The site on this EthD domain-containing protein from Pseudomonadota posed a mixed chemical problem. Its largely helical surface set nonpolar side chains among glutamates, glutamines and arginines, so a binder had to cover hydrocarbon while accommodating nearby charged and hydrogen-bonding groups. The binder was a nanobody (VHH). All structures and outcomes here were computed predictions, and real binding may differ.

Target sequence: MKKMILFIKKKEGMSFEDFRNHYENVHVPLCGERIGHLIQDFRRYYPQNLNNLYHGRADADAGYEGGTRYDAIAIYTIKDEQALEELVRIGQDPEFQRIITEDEERFCDRAATVEGVADEFFGPGLNGEML

Starting nanobody: EVQLLESGGGEVQPGGSLRLSCAASGFTVSNYFMSWYRQAPGKQREWVSTITDSGYTVYAESVKGRFTISRDNAKNTLYLQMSSLRAEDTAVYYCARMSLGGAFDPDGGNTVWGQGTLVTVKP

Co-folded model of the target and the binder:
Amino acid sequence: MKKMILFIKKKEGMSFEDFRNHYENVHVPLCGERIGHLIQDFRRYYPQNLNNLYHGRADADAGYEGGTRYDAIAIYTIKDEQALEELVRIGQDPEFQRIITEDEERFCDRAATVEGVADEFFGPGLNGEML
Amino acid sequence: EVQLLESGGGEVQPGGSLRLSCAASGFTVSNYFMSWYRQAPGKQREWVSTITDSGYTVYAESVKGRFTISRDNAKNTLYLQMSSLRAEDTAVYYCARMSLGGAFDPDGGNTVWGQGTLVTVKP
Repeated sequence: MKKMILFIKKKEGMSFEDFRNHYENVHVPLCGERIGHLIQDFRRYYPQNLNNLYHGRADADAGYEGGTRYDAIAIYTIKDEQALEELVRIGQDPEFQRIITEDEERFCDRAATVEGVADEFFGPGLNGEML
Repeated sequence: EVQLLESGGGEVQPGGSLRLSCAASGFTVSNYFMSWYRQAPGKQREWVSTITDSGYTVYAESVKGRFTISRDNAKNTLYLQMSSLRAEDTAVYYCARMSLGGAFDPDGGNTVWGQGTLVTVKP
């Protein structure tokens, strides 16, 4: 199945430590109770010390030009097509929507958070072979 | 500009059929989750069906087996084929462009809505 990717911006005025603690200890378990059985893999990354790859500036900005950066990257895989069907159906439940949305408002800038879908490639080989 | 334009609504007898269309512009329908919603008079908006970017289809239990969601990528158009229509199917039907996040929370996501097309199933 496809990889789902979230680029998450923390709520304005919230410390990074409080953001990470809430996401890991409140939001992730909240989601896990409801949809965890549908998810095969769920990884969270908290970027540190971002620098421009190609140097030529006196100082490197770890964020994007224009004042936007992301505080977490979350990547997850849905188990299979049956799990995807159930996940889409659960997502239409207003009670589920309310629970998730209310908690996201506590730690996340939802307007600045971006999602994507990705194909995953492994290994150094051209054909995706594992080493 | 992103736009969704529904058409194909009208009056129909119980047991009848209608095909709704949703012409999209400003984006490619196959890059998004696309959905149909409906709202009957005095009721909350109700999810009907979703087609994923990969073409997988999901239906609300109340319409499963009677409605079919599809898309025509060459025409950039979403469809809802409705059959075995019942009085309780009377509603304004809305086409929506969802994102994956919007599939879980259409009001909080980056959802784009059409203007709606009325379907009336005569008593």

Residues were numbered sequentially along each chain, rather than by an antibody scheme. Initially, the nanobody's CDR2 lay along target Glu81, Glu85 and Val88, its framework met target Gln92, and its CDR3 reached target Phe96, Arg110 and Glu115. Each candidate carried substitutions in the template, the best nanobody up to that point.

## Candidate 1: positions 50 and 104

With valine in place of Thr50 and glutamate in place of Phe104, the modelled interface deteriorated sharply. In CDR2, Thr50 had rested on target Val88, while Phe104 in CDR3 had covered target Leu87, Gly91 and Phe96. No reliable pose emerged. Putting charge against that nonpolar patch was a plausible cause, although the two substitutions were not separated.

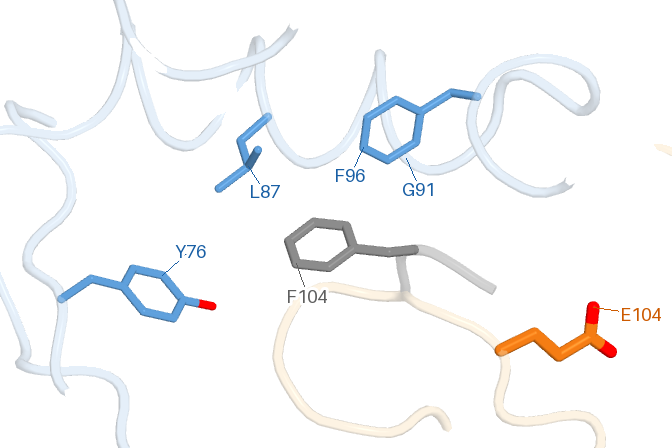
Glutamate in place of Phe104, overlaid on the earlier pose near target Leu87, Gly91 and Phe96, with the old side chain gray, the new orange and the target blue. The close-ups each come from a single predicted structure, whose polar contacts are dashed; a bond that most other predictions lack is treated as absent in the text.

## Candidate 2: positions 99 and 103

Asparagine in place of Ser99 and leucine in place of Ala103, both in CDR3, improved the modelled interface. Serine had only grazed target Glu115, whereas asparagine lay against it and formed a hydrogen bond. Leucine kept alanine's backbone hydrogen bond to target Gln92, added one to Gln97, and packed against Val88 and Gln92. Framework Trp47 also gained contact with target Arg89. The longer reach of either side chain may have helped, and both were carried forward in the new template.

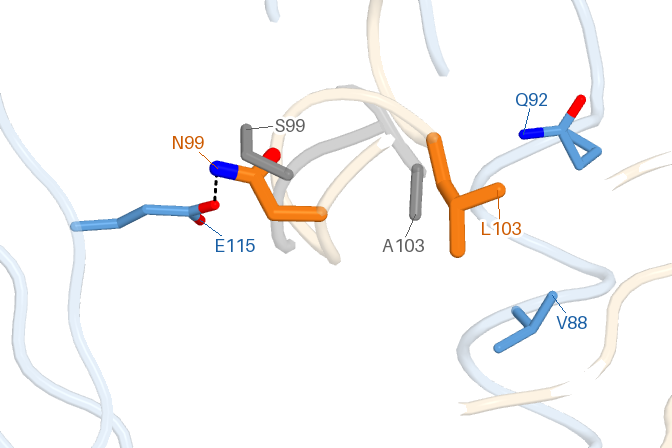
Asparagine in place of Ser99 and leucine in place of Ala103, with target Val88, Gln92 and Glu115.

## Candidate 3: position 104

Histidine in place of Phe104 caused the modelled interface to deteriorate. The smaller, more polar ring met target Ile100 instead of Leu87, Gly91 and Phe96, suggesting that it suited that nonpolar patch less well. Binder Trp47 lost its contact with target Arg89, and binder Lys64 its salt bridge to target Glu85.

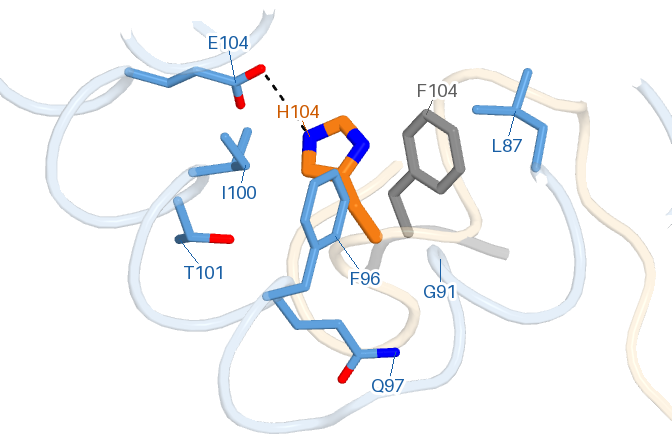
Histidine in place of Phe104, with target Leu87, Gly91, Phe96 and Ile100.

## Candidate 4: position 101

Histidine in place of Gly101 in CDR3 left the modelled interface essentially unchanged. The backbone hydrogen bond to target Glu115 persisted, and histidine added a hydrogen bond to target Glu104. There was apparently room for a side chain but no net benefit, so the template kept glycine.

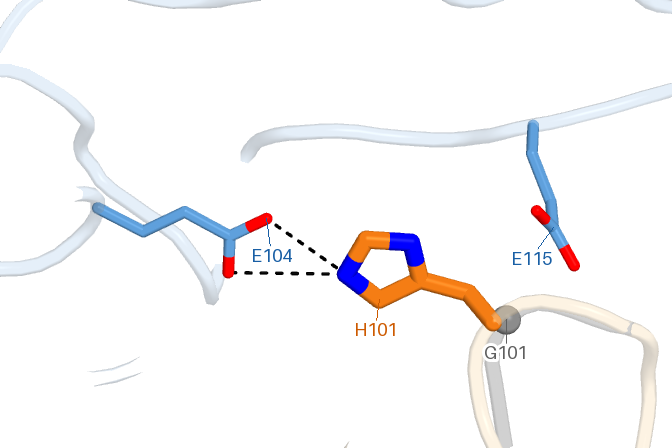
Histidine in place of Gly101, with target Glu104 and Glu115.

## Candidate 5: position 105

With glutamate in place of Asp105 in CDR3, the modelled interface deteriorated. Both acids formed a salt bridge with target Arg110, so the local contacts did not explain the difference. The extra methylene may have shifted the binder, whose Trp47 no longer lay against target Arg89.

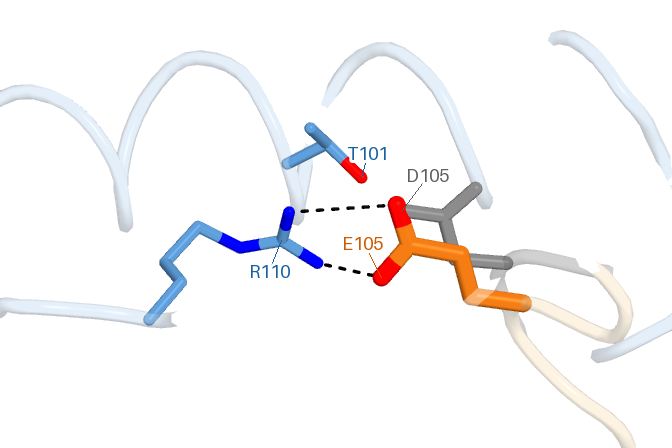
Glutamate in place of Asp105, with target Thr101 and Arg110.

## Candidate 6: position 100

Isoleucine in place of Leu100 in CDR3 made the modelled interface deteriorate. Both isomers touched target Met4, and isoleucine also made a backbone hydrogen bond to target Glu115, but binder Trp47 lost contact with target Arg89. Branching next to the backbone may have suited the loop less well.

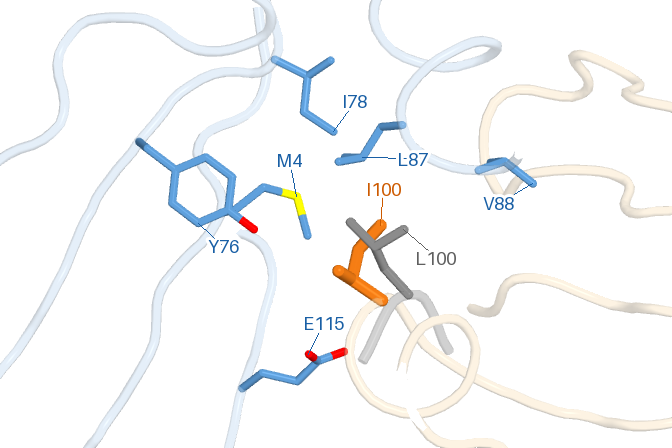
Isoleucine in place of Leu100, with target Met4, Leu87 and Glu115.

## Candidate 7: positions 104 and 106

This candidate carried isoleucine in place of Phe104 and lysine in place of Pro106, and its modelled interface deteriorated. Lysine preserved the CDR3 proline's contact with target Gln97. Isoleucine only brushed target Leu87, Gly91 and Gln97, so lost aromatic packing was a likely cost, although removing proline could also have loosened the loop.

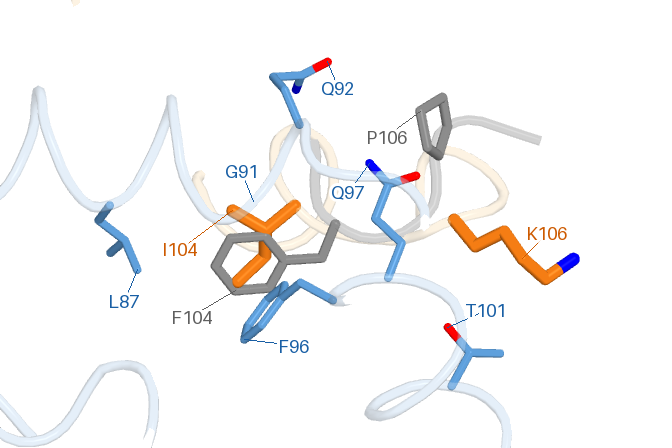
Isoleucine in place of Phe104 and lysine in place of Pro106, with target Leu87, Gly91, Phe96 and Gln97.

## Candidate 8: position 103

Given glutamate in place of Leu103, the modelled interface deteriorated. The backbone hydrogen bonds to target Gln92 and Gln97 survived, and glutamate added a hydrogen bond to Gln92. That polar contact apparently did not repay the loss of leucine's packing against target Val88 and Gln92.

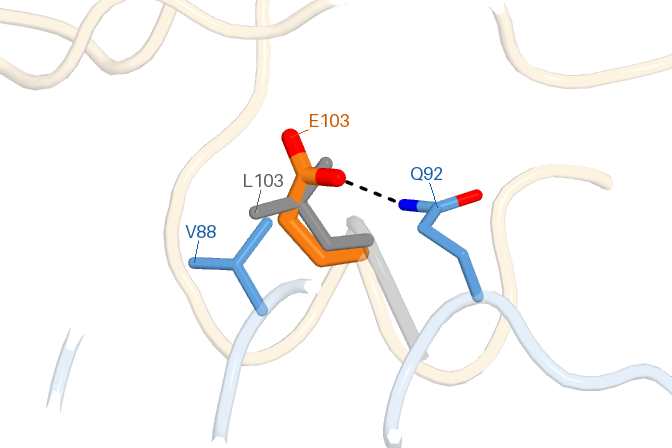
Glutamate in place of Leu103, with target Val88 and Gln92.

## Candidate 9: position 103

Lysine in place of Leu103 also made the modelled interface deteriorate. Its chain lay against target Leu87 and Val88, and its backbone bonded to those of Gly91 and Gln92. However, packing against target Gln92 and the bond to Gln97 were lost, and placing a charge near nonpolar residues may have added a penalty.

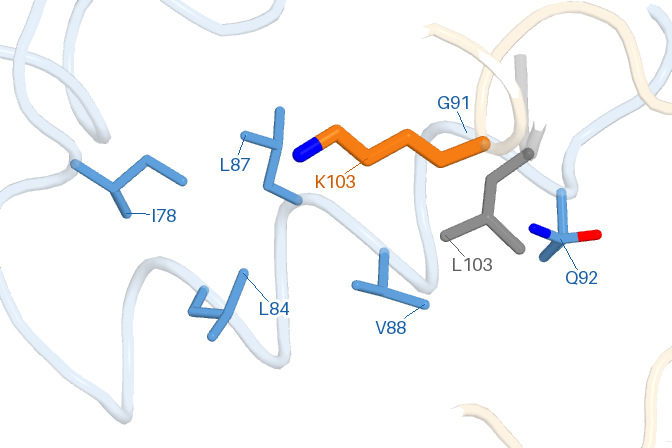
Lysine in place of Leu103, with target Leu87, Val88, Gly91 and Gln92.

## Candidate 10: positions 57 and 58

When CDR2 carried tyrosine in place of Thr57 and arginine in place of Val58, the modelled interface deteriorated severely. Thr57 had made no consistent contact, whereas Val58 had sat against target Glu85 and Val88. The candidate could not be placed with confidence. A long, positive side chain near target Arg89 may have been disruptive, but a role for tyrosine could not be excluded.

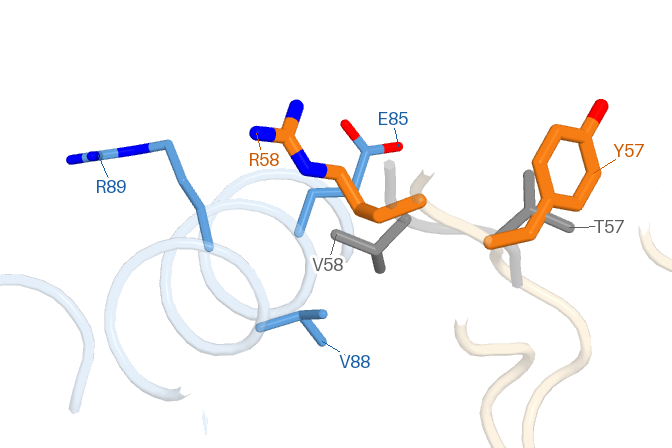
Tyrosine in place of Thr57 and arginine in place of Val58, with target Glu85, Val88 and Arg89.

## Candidate 11: positions 103 and 104

Valine in place of Leu103 was paired with isoleucine in place of Phe104, and the modelled interface deteriorated. Valine kept the backbone hydrogen bonds and the contact with target Val88, but packed against Gly91 rather than Gln92. Of phenylalanine's packing partners, isoleucine retained only target Phe96. The smaller pair probably filled this surface less completely.

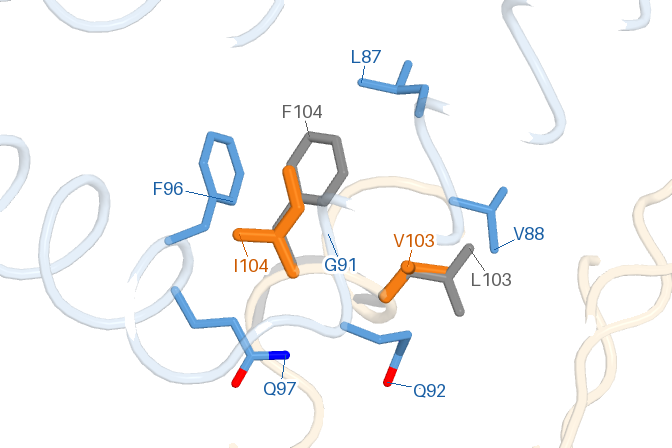
Valine in place of Leu103 and isoleucine in place of Phe104, with target Val88, Gly91, Gln92 and Phe96.

## Candidate 12: position 103

With phenylalanine in place of Leu103, the modelled interface deteriorated. Contact with target Val88 and the backbone bond to Gln97 remained, but both interactions with Gln92 disappeared, and binder Trp47 left target Arg89. Hydrophobicity alone therefore seemed insufficient without leucine's size and shape.

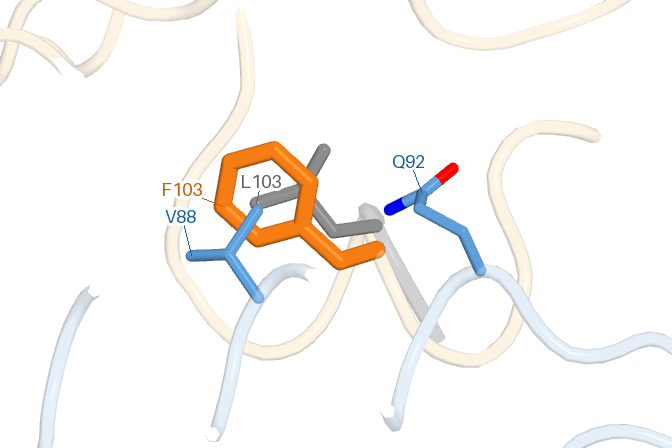
Phenylalanine in place of Leu103, with target Val88 and Gln92.

## Candidate 13: positions 52 and 106

Tryptophan in place of Thr52 and tyrosine in place of Pro106 produced a large deterioration in the modelled interface. Thr52 in CDR2 had contacted target Leu84, and Pro106 had contacted target Gln97. Either bulky ring might have crowded the interface, but without a dependable pose the cause remained unresolved.

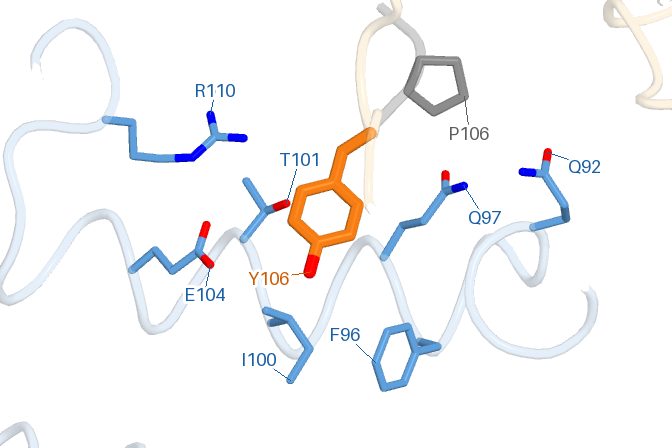
Tyrosine in place of Pro106, with target Gln92, Phe96, Gln97 and Thr101.

## Candidate 14: positions 103 and 104

With threonine in place of Leu103 and tyrosine in place of Phe104, the modelled interface deteriorated. Threonine packed only against target Gly91, and tyrosine met target Gln97 instead of the nonpolar patch. Binder Asn99 lost its hydrogen bond to target Glu115, and binder Lys64 its salt bridge to target Glu85, suggesting that the more polar pair had reseated the nanobody.

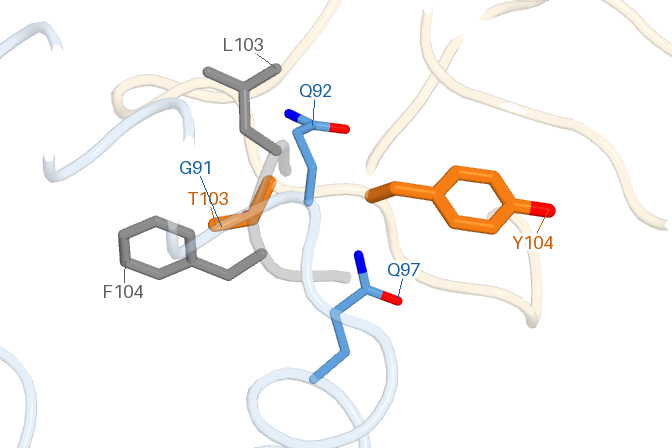
Threonine in place of Leu103 and tyrosine in place of Phe104, with the old binder overlaid on the new pose near target Gly91, Gln92 and Gln97.

## Candidate 15: position 103

Aspartate in place of Leu103 led the modelled interface to deteriorate. The short acid gave up leucine's contacts with target Val88, Gln92 and Gln97 and scarcely reached Glu115. Binder Asn99 lost its hydrogen bond to target Glu115, and binder Leu100 left target Met4. The loop may have rearranged to keep the carboxylate off nonpolar surface.

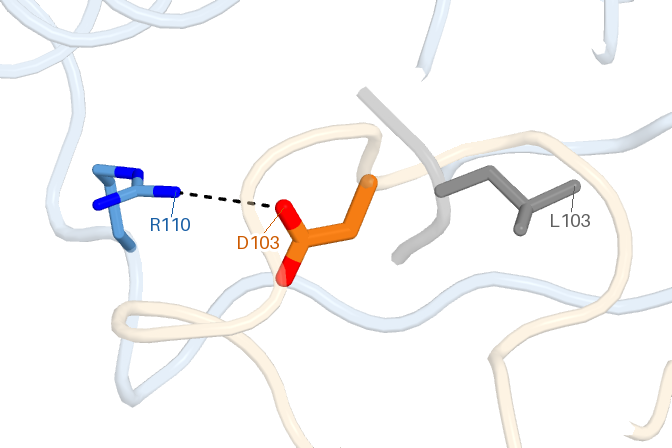
Aspartate in place of Leu103, with the old binder overlaid on the new pose and target Arg110 shown.

## Candidate 16: positions 52 and 105

Alanine in place of Thr52, together with lysine in place of Asp105, made the modelled interface deteriorate. Alanine kept little of threonine's contact with target Leu84, although Phe33 in the binder's CDR1 now reached it. Lysine formed a salt bridge with target Glu104, replacing aspartate's with Arg110, and binder Leu103 lost its backbone bond to target Gln97. Either substitution could have been responsible.

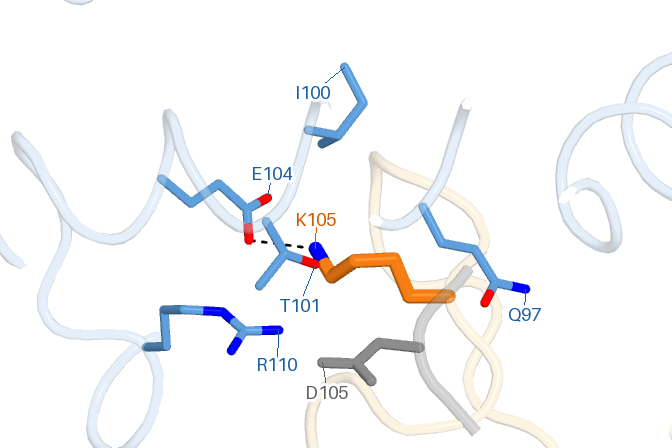
Lysine in place of Asp105, with target Gln97, Glu104 and Arg110.

## Candidate 17: position 56

With leucine in place of Tyr56 in CDR2, the modelled interface improved. Tyrosine had packed against target Glu81 and hydrogen-bonded to it, whereas leucine lay across target Glu81, Leu84 and Glu85. Broader packing, probably involving the glutamates' methylene groups, appeared to outweigh losing that bond and the salt bridge from binder Lys64 to target Glu85. This candidate became the template.

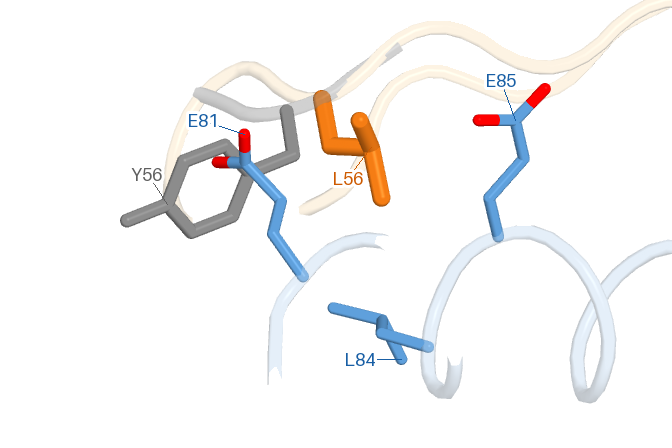
Leucine in place of Tyr56, with target Glu81, Leu84 and Glu85.

## What the predictions favored

Candidate 17 was the best overall, combining asparagine in place of Ser99, leucine in place of Ala103 and leucine in place of Tyr56. Its modelled interface was greatly improved over the start and was predicted with moderate confidence.

Final nanobody: EVQLLESGGGEVQPGGSLRLSCAASGFTVSNYFMSWYRQAPGKQREWVSTITDSGLTVYAESVKGRFTISRDNAKNTLYLQMSSLRAEDTAVYYCARMNLGGLFDPDGGNTVWGQGTLVTVKP

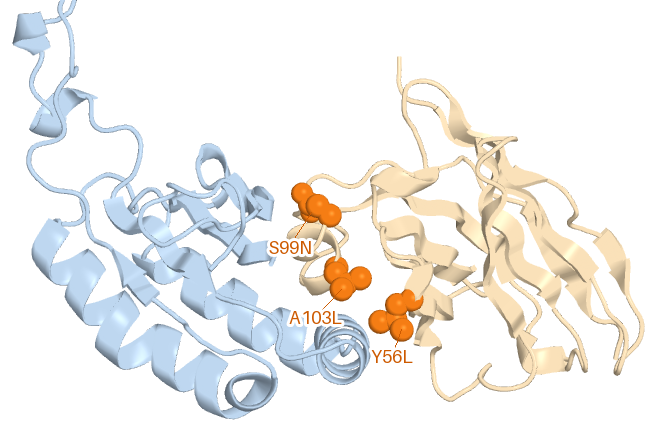
The final complex, with the target pale blue, the binder pale orange and the side chains that differ from the start as orange spheres.

The predictions favored well-fitted nonpolar side chains against the target's helices: binder Leu103 on target Val88 and Gln92, binder Phe104 on target Leu87, Gly91 and Phe96, and binder Leu56 beside target Leu84. The binder's compact Thr50, Thr52, Val58 and Pro106 extended this packing, while framework Tyr37 and Trp47 met target Gln92.

Around that core, the favored design engaged target Glu115 through binder Asn99 and the backbone of binder Leu100 and Gly101, and paired binder Asp105 with target Arg110. Even close relatives fared worse at binder positions 100 and 105, whereas position 101 tolerated histidine.

The predictions disfavored charge or a phenyl ring at binder position 103, and every candidate that replaced Phe104. The largest losses came from paired substitutions that put charge or bulk at packing positions. An added hydrogen bond or salt bridge was no assurance of improvement, particularly when it came at the expense of nonpolar fit.